# Nanobody design against a Lactococcus MerR-family regulator

The target is a MerR-family transcriptional regulator from Lactococcus, possibly one domain of it: MKELKMPTIQEVSRKFKVSSSSIRFYERKGFLSIPRDKNGNRIFDEESLTRLELVLHYRTAGVSLEDIHEIFKNYMNHQVSVQLLKKTAQDLDNKIAELEKTRVFLADKIIFHEQLAQKEKG

The starting binder is a nanobody, numbered sequentially along its chain: QVQLVESGGGLVRTGGSLRLSCAASGSLSFGYELKWYRQAPGLQREWIATIAWGDGIKYASSVEGRFTGSRENEETVYLYLNNLEPEDTAVYYCEVADLLRSRSYWGQGTQVTVSS

The two are predicted to dock like this:
């Protein structure tokens, strides 16, 4: 069998656009279980890369580390995942509502300054 | 994309046993959940078992104690059907849920026929 060259942690870091220190952090916290060869080198097999990618997807969506732990711990119970992901979705909706308010404020400010500029012309 | 092929169906007498298999075109490791369903003529598809990555297995109450799921390797999963009854006659399907991509893939099914 031809030996498949496993990516280094630096190569994985570049591929997933995440720091090597974050990868090590996720490993230390138990989110990743990365096998080691006889020399102690990390073997980033398909499972390890899939697990990392899933953690990163949840983190980007705003799921807390604690909630990711609960999702992974309760992987057979999809209602737990639904409950925890709905919590994050509600937090996201609240943030969107706040950004909508900010957008309205900016629009009003732009209009006001446009009016002042127009008055100075004439 | 994962392609799935069920096999192992056939004709068996009441009280008999069969072993179904679901073979995937790729590795079914972390992030995948394999489920077995069956559909009898004229009925809705019925969930019967789930085999998850970490060797977790759940069964529907209708088959618990008679059916046993197991993982052969990263590409193949078995469902052992014991103490079969005519009501178990159905086409048996496997589904793989890809939790990373939020997609499901289905096989074409294998027929199980239980005669009296």
């Amino acid at each position: 069998m031809k030996e498949l060259k496993m990516p280094t942690i630096q190569e994985v870091s570049r591929k997933f656009k995440v720091s090597s220190s974050s990868i090590r952090f996720y490993e230390r916290k138990g989110f990743l279980s990365i096998p080691r060869d006889k020399n102690g080198n990390r073997i980033f097999d398909e499972e390890s890369l899939t697990r990392l990618e899933l953690v990163l997807h949840y983190r980007t969506a705003g799921v807390s580390l604690e909630d990711i732990h609960e999702i992974f711990k309760n992987y057979m119970n999809h209602q737990v995942s639904v409950q925890l992901l709905k919590k994050t979705a509600q937090d996201l909706d609240n943030k969107i509502a706040e950004l909508e308010k900010t957008r309205v404020f900016l629009a009003d400010k732009i209009i006001f300054h446009e009016q002042l500029a127009q008055k100075e012309k004439g | 994309q994962v392609q799935l092929v069920e096999s192992g169906g056939g004709l068996v007498r009441t009280g008999g046993s069969l072993r179904l298999s679901c073979a995937a075109s790729g590795s079914l490791s972390f992030g995948y959940e394999l489920k077995w369903y069956r559909q009898a003529p004229g009925l809705q598809r019925e969930w019967i078992a789930t085999i998850a990555w970490g060797d977790g297995i759940k069964y529907a109450s209708s088959v618990e104690g008679r059916f046993t799921g197991s993982r052969e390797n990263e590409e193949t999963v078995y469902l052992y059907l014991n103490n079969l009854e005519p009501e178990d006659t159905a086409v048996y399907y496997c589904e793989v849920a890809d939790l990373l991509r939020s997609r499901s893939y289905w096989g074409q099914g294998t027929q199980v026929t239980v005669s009296s």

The site spans helical target residues, including E47, T50, R51, E53, L54, Y58, F72 and H78, and the loop residues Y75 and M76. The binder initially rests F30 (CDR1) and L100 (CDR3) on the helices and lays CDR2 along the loop.

All structures and changes in binding described here are computed, and none has been checked by experiment. Each step mutates the parent, meaning the best design so far, and is compared with it.

## CDR1 on the helices, CDR2 on the loop

Step 1 makes F30->K + A52->V, and predicted affinity is far lower. In the parent, F30 lies against target E47, R51, L54 and F72, and A52 against Y75 and M76. The variant cannot be placed reliably. Lysine may suit that partly hydrophobic patch poorly, or valine may crowd the loop.

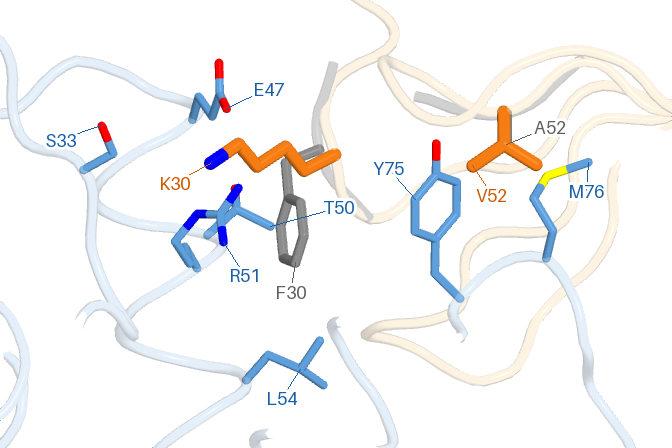
F30->K + A52->V overlaid on the parent's pose near target R51, L54, Y75 and M76, with old side chains gray, new ones orange and target residues blue. In every panel, a dashed line is a polar contact in that particular model; the discussion ignores those that don't recur across predictions.

With F30->T + T50->Y in step 2, the binder is expected to be much weaker, and its position is uncertain. Threonine is probably too short to cover the surface under F30. The tyrosine also changes a contact with target M76, so either could be responsible.

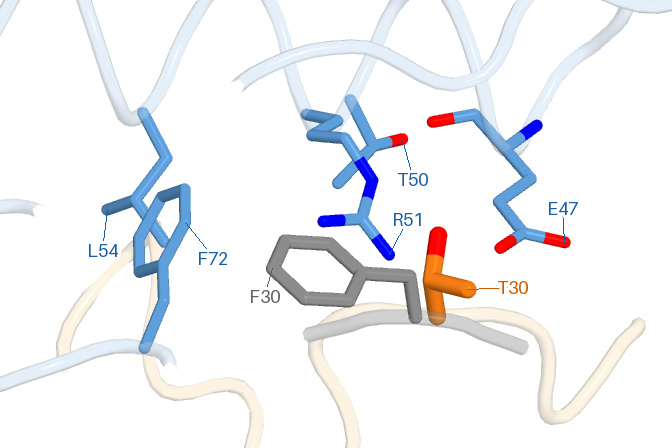
F30->T overlaid beside target E47, R51, L54 and F72.

Step 3 combines T50->W + G54->D + D55->G + G56->K, and predicted affinity is higher. Binder W50 keeps threonine's contact with target M76 and also reaches H78. D54 packs against target Y75 and hydrogen-bonds to it, where glycine only grazed it. G55 makes no lasting contact, position 56 loses its backbone hydrogen bond to Y75, and A52 stops packing on that ring. The broad indole and new hydrogen bond plausibly outweigh these losses. All four mutations enter the parent.

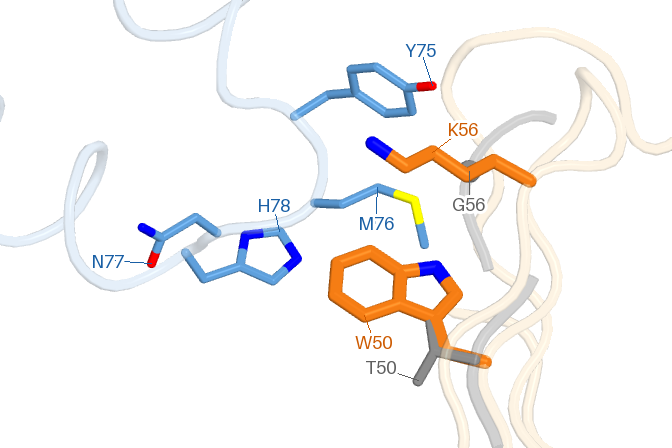
T50->W + G56->K beside target Y75, M76, N77 and H78.

## Contacts around target L54 and H78

F30->W + K58->R + L100->Y, in step 4, gives a far lower predicted affinity and no dependable pose. Binder F30 and L100 both lean on target L54, while K58 hydrogen-bonds to the backbone of M76. The replacements are all larger and may not fit, despite their related chemistry.

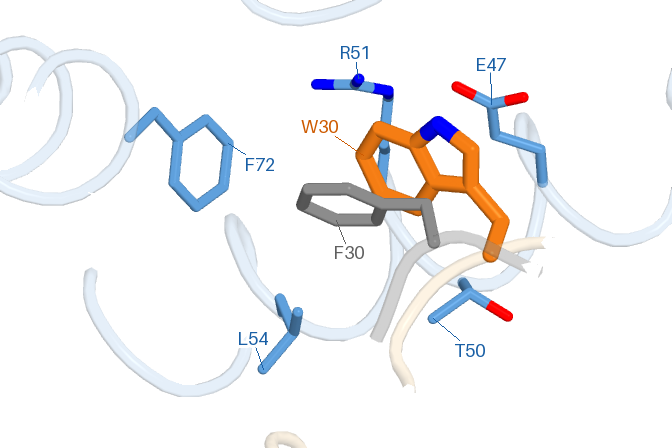
F30->W overlaid near target E47, R51 and L54.

Step 5, F30->I + E33->M + W50->M, is expected to yield a much weaker binder. No clear binding mode emerges. The mutations remove the rings that cover target L54 and M76, along with E33's hydrogen bond to target H78. Hydrophobic character alone may not replace those shapes.

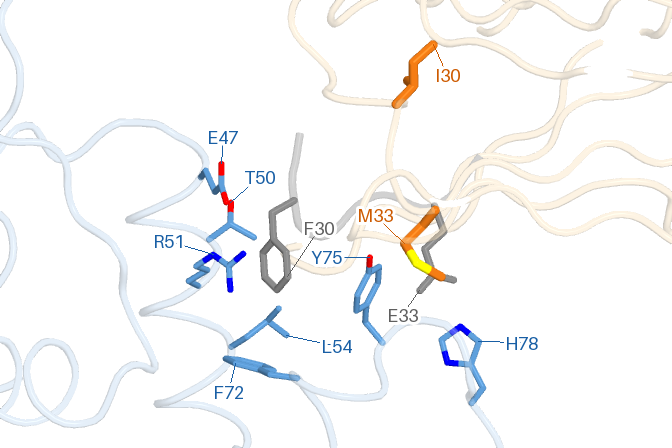
F30->I + E33->M overlaid near target R51, L54, F72 and H78.

In step 6, G31->S + K35->Y + D54->W + L100->T leaves predicted affinity far lower and the pose unresolved. Binder G31 and K35 only brush the target. The more evident risks are losing D54's hydrogen bond to target Y75 and shortening L100, which packs against target E53 and L54.

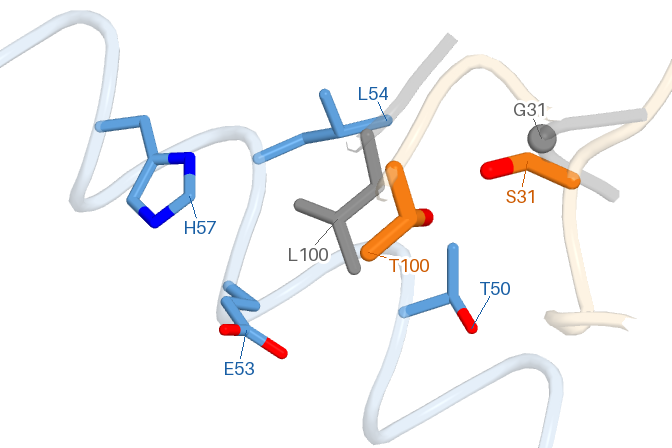
L100->T + G31->S overlaid near target T50, E53, L54 and H57.

Step 7 tries D54->K + L99->D + L100->Y, for a much lower predicted affinity. The model finds no convincing complex. The charge beside target Y75 is reversed, and L100 gives way to a larger ring. Aspartate at 99 would also sit near hydrophobic target L54, where shedding water could be costly.

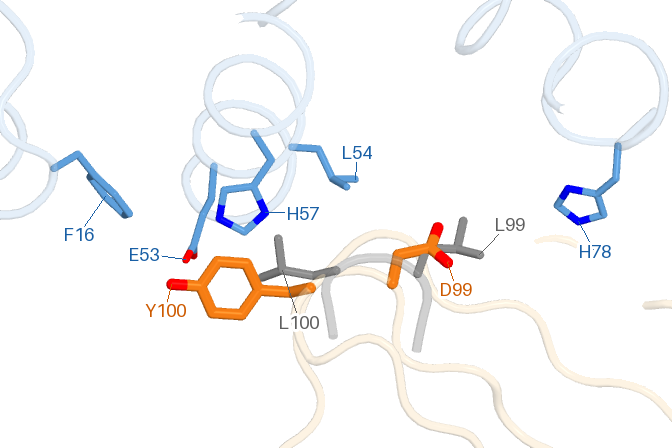
L100->Y + L99->D overlaid near target E53, L54, H57 and H78.

## CDR2 along target Y75 and M76

W53->Y + D54->F + K58->Y makes step 8 a far weaker binder in prediction, with no settled placement. W53 touches the target only lightly in this parent. D54 and K58, however, hydrogen-bond to target Y75 and M76, and aromatic rings are unlikely to reproduce that geometry.

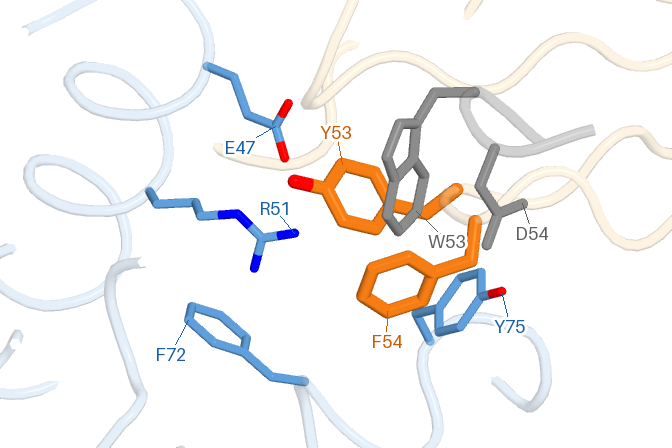
D54->F + W53->Y overlaid near target E47, R51, F72 and Y75.

Step 9 makes two conservative swaps, I57->L + K58->R, and predicted affinity is far lower. The pose becomes unreliable. Binder I57 has no persistent target contact, so suspicion falls on arginine, whose broad tip may not meet the backbone of target M76 as lysine does. An effect of leucine on CDR2's shape remains possible.

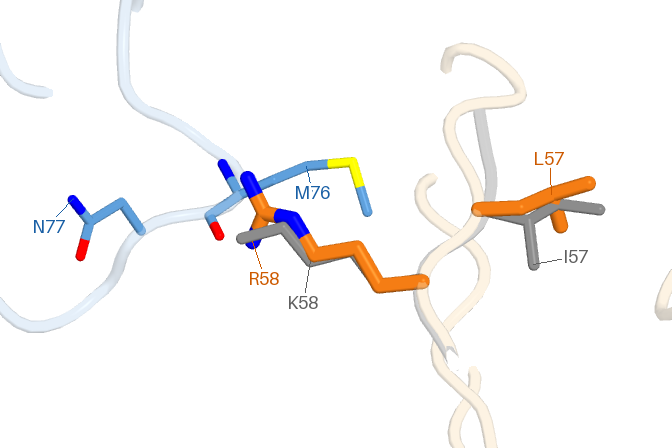
K58->R + I57->L overlaid beside target M76 and N77.

After F30->L + A52->T + I57->H in step 10, the binder is expected to be much weaker and lacks a trustworthy pose. Leucine offers less flat surface than F30 to target E47, R51 and L54. Threonine adds a branch where A52 already meets target M76.

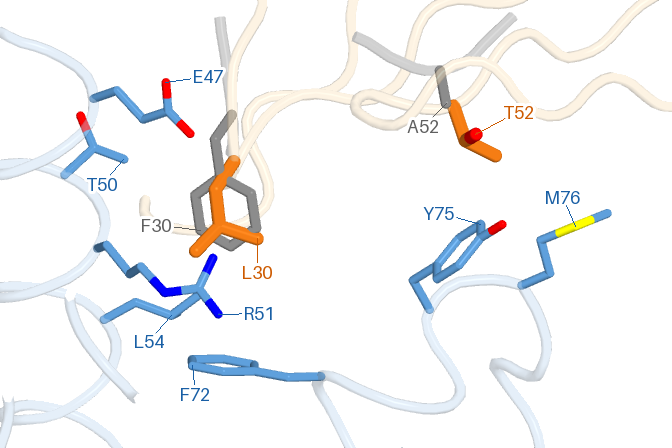
F30->L + A52->T near target R51, L54, Y75 and M76.

For step 11, W50->L + I57->V + L100->N, predicted affinity is far lower. Here the binder shifts on the target. Its L50 retains target M76 but misses H78, and V57 makes no stable contact. N100 leaves target E53 and L54 to hydrogen-bond with R51. F30 trades target E47 and L54 for S33, and K58 loses its backbone hydrogen bond. New contacts from binder Y32 to target E47 and from A52 to Y75 apparently do not compensate.

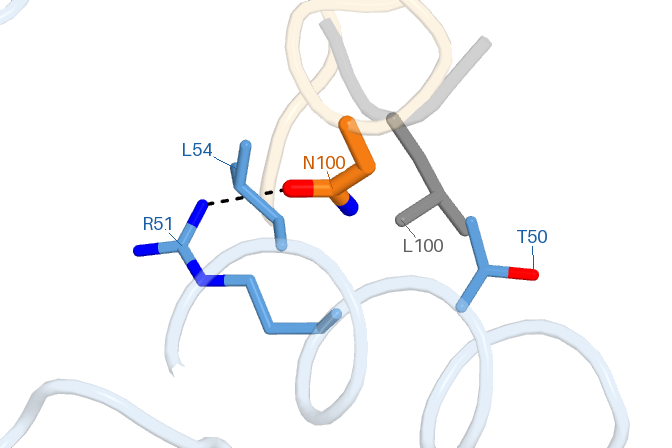
L100->N near target T50, R51 and L54, with the parent overlaid on the variant's pose.

## CDR3 and CDR1 on the helical face

Step 12 introduces I57->T + L99->W and is expected to give a stronger binder. L99 only skims target L54 and H78, whereas W99 packs against L54, I71, F72 and Y75. Binder S29 also gains contact with target E47. T57 makes no steady contact, so the indole filling a hydrophobic patch is the likelier cause, though it is not tested alone. Both mutations are carried forward.

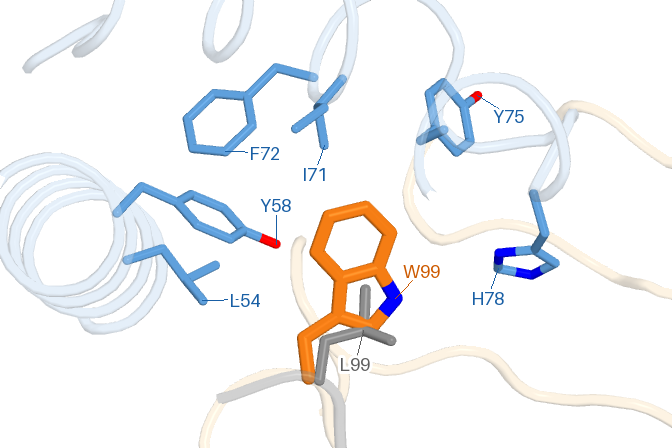
L99->W among target L54, Y58, I71, F72 and Y75.

Predicted affinity for S29->F + F30->M, step 13, is far lower, and the binder cannot be positioned with confidence. A bulky ring replaces serine beside target E47, while a flexible chain replaces the ring on R51, L54 and F72. Moving the aromatic group one position along does not appear to preserve its role.

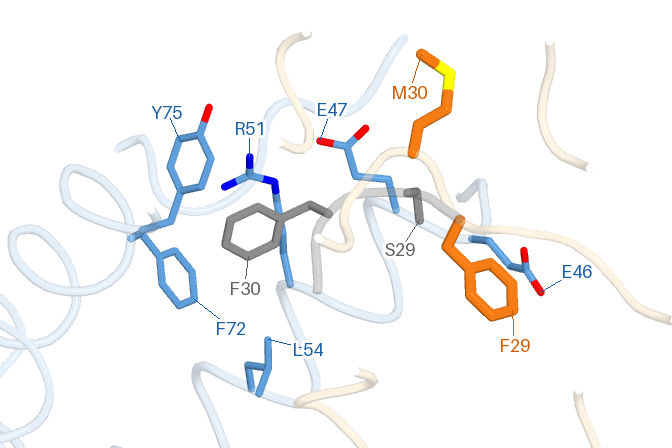
F30->M + S29->F overlaid near target E47, R51, L54 and F72.

Step 14 pairs A52->L + L100->D, and a much weaker binder is expected. No reliable complex forms in the model. Leucine may be too large for alanine's place against target Y75 and M76. Aspartate removes packing on target T50, E53 and L54 and could be repelled by E53.

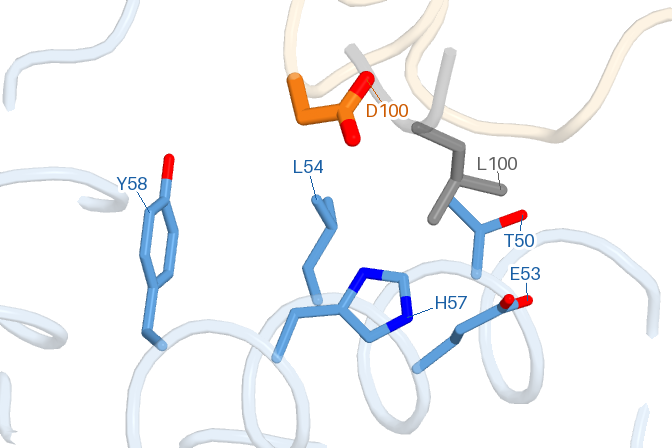
L100->D overlaid beside target T50, E53 and L54.

In step 15, S29->R + F30->L + K56->E + W99->F has a far lower predicted affinity and an undefined pose. Both binder rings on target L54 and F72 give way to smaller side chains, while charges change beside target E47 and M76. With so many changes, phenylalanine at 99 cannot be judged separately.

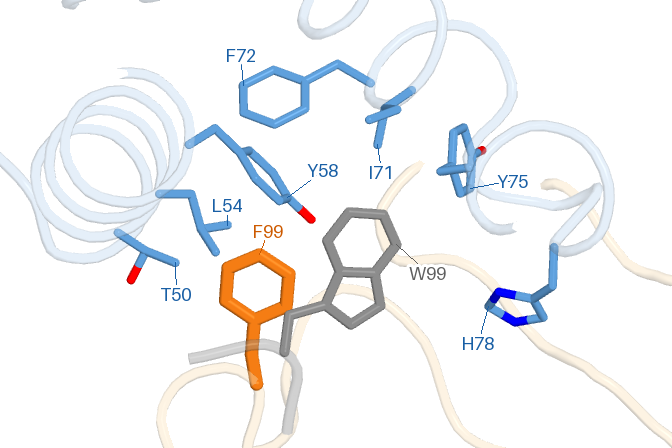
W99->F overlaid among target L54, Y58, I71, F72 and Y75.

## Target H78 and the neighboring contacts

Step 16 makes S29->G + Y32->K + E33->F, and predicted affinity is higher. Binder F33 packs on target H78 in place of glutamate's hydrogen bond, and binder K35 now hydrogen-bonds to that histidine. H78 thus gains a ring neighbor while keeping a polar partner, which may explain the result. G29 gives up target E47, and K32 grazes E46 where tyrosine grazed T50.

Elsewhere, F30 gains target T50 but loses F72, and W53 packs on Y75. K58 keeps its hydrogen bond but stops packing on M76, and W99 loses I71. The three mutations join the parent together.

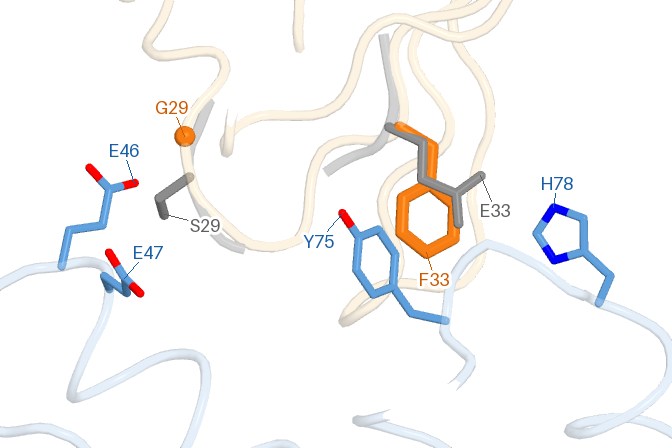
E33->F + S29->G near target E46, E47, Y75 and H78.

F30->L + F33->L + K58->F + W99->T, in step 17, is expected to be a far weaker binder, without a credible pose. It removes three rings that contact the target and K58's bond to the M76 backbone. It also removes a hydrogen bond that W99 makes to target Y58 in this parent.

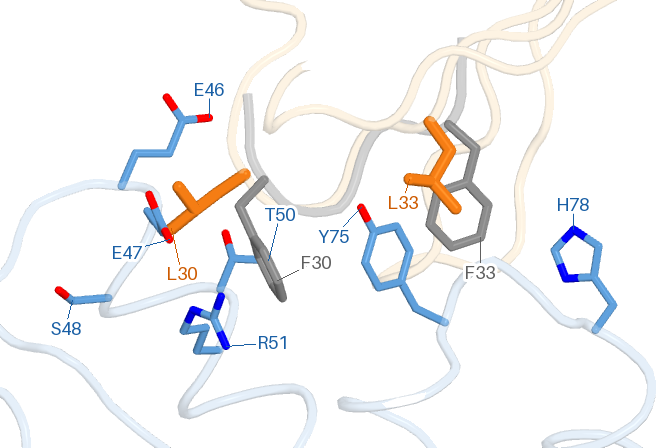
F30->L + F33->L overlaid near target E47, T50, R51 and H78.

Step 18 makes just F30->L + K58->F, and predicted affinity is again far lower. The pose stays uncertain even with binder F33 and W99 intact. This pair is therefore enough to undo the predicted complex, perhaps through poorer packing on the helix, the missing bond to target M76, or both.

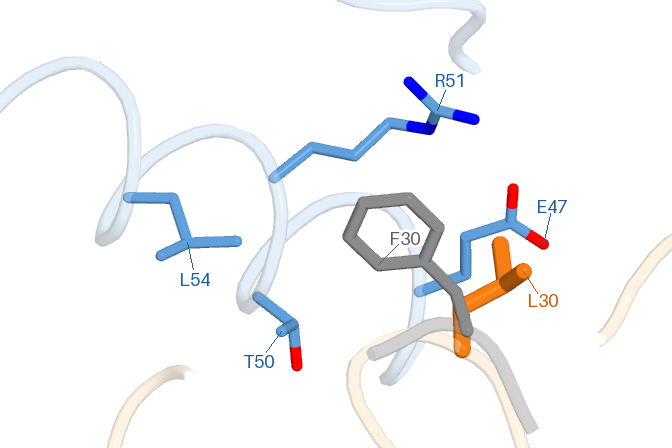
F30->L overlaid beside target E47, T50, R51 and L54.

With W50->T + A52->G + K56->G + W99->L in step 19, predicted affinity is lower. Binder T50 holds only target M76, losing Y75 and H78, and both glycines merely brush the loop. L99 keeps target L54 but loses F72, Y75 and the bond to Y58. F30 regains target F72 and F33 spreads onto Y75 and M76, which may cushion the loss of the indoles.

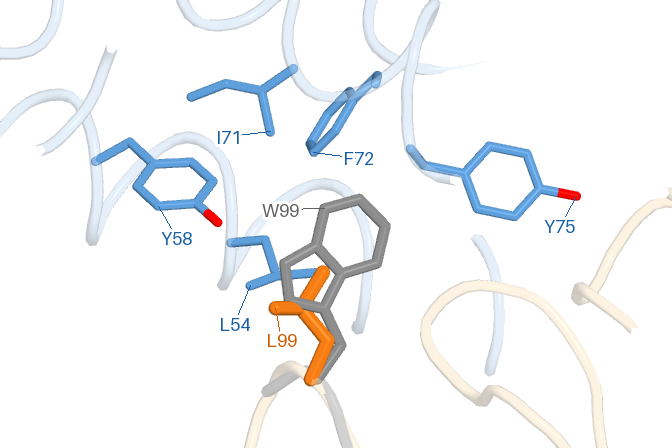
W99->L among target L54, Y58, I71, F72 and Y75.

## What the target wants from a binder

The best design comes from step 16 and carries the mutations of steps 3, 12 and 16. Its modelled interface is confident, and its predicted affinity is far higher than that of the starting nanobody.

Its sequence is: QVQLVESGGGLVRTGGSLRLSCAASGSLGFGKFLKWYRQAPGLQREWIAWIAWDGKTKYASSVEGRFTGSRENEETVYLYLNNLEPEDTAVYYCEVADWLRSRSYWGQGTQVTVSS

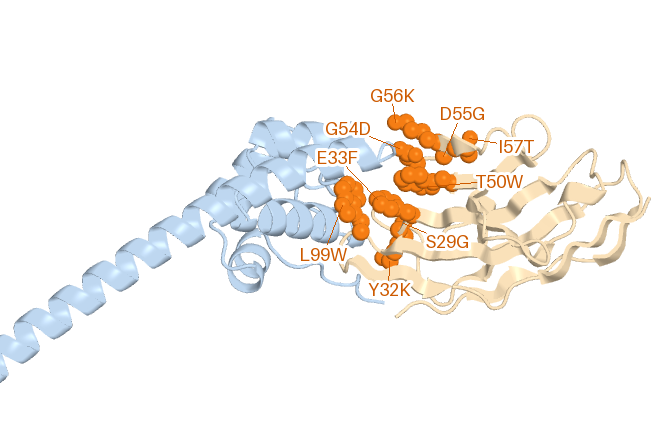
The whole final complex, with the target pale blue, the binder pale orange and side chains that differ from the start as orange spheres.

The predictions favor broad aromatic side chains at four binder positions: F30 on target E47, T50, R51 and L54; W99 on L54, F72 and Y75, with a hydrogen bond to Y58; W50 across Y75, M76 and H78; and F33 on H78. Leucine at 100 completes the packing on target T50, E53 and L54.

Around these, the favored design has a small A52 against the loop and three polar partners: D54 for target Y75, K58 for the M76 backbone and K35 for H78.

The predictions argue against replacing binder F30, K58 or L100, enlarging A52, or shrinking the tryptophans. Every variant that does so has lower predicted affinity, although each carries several mutations, so no single position is proven essential. Added bulk appears useful where it reaches uncovered target surface, as at 50 and 99, and risky where a side chain already fits.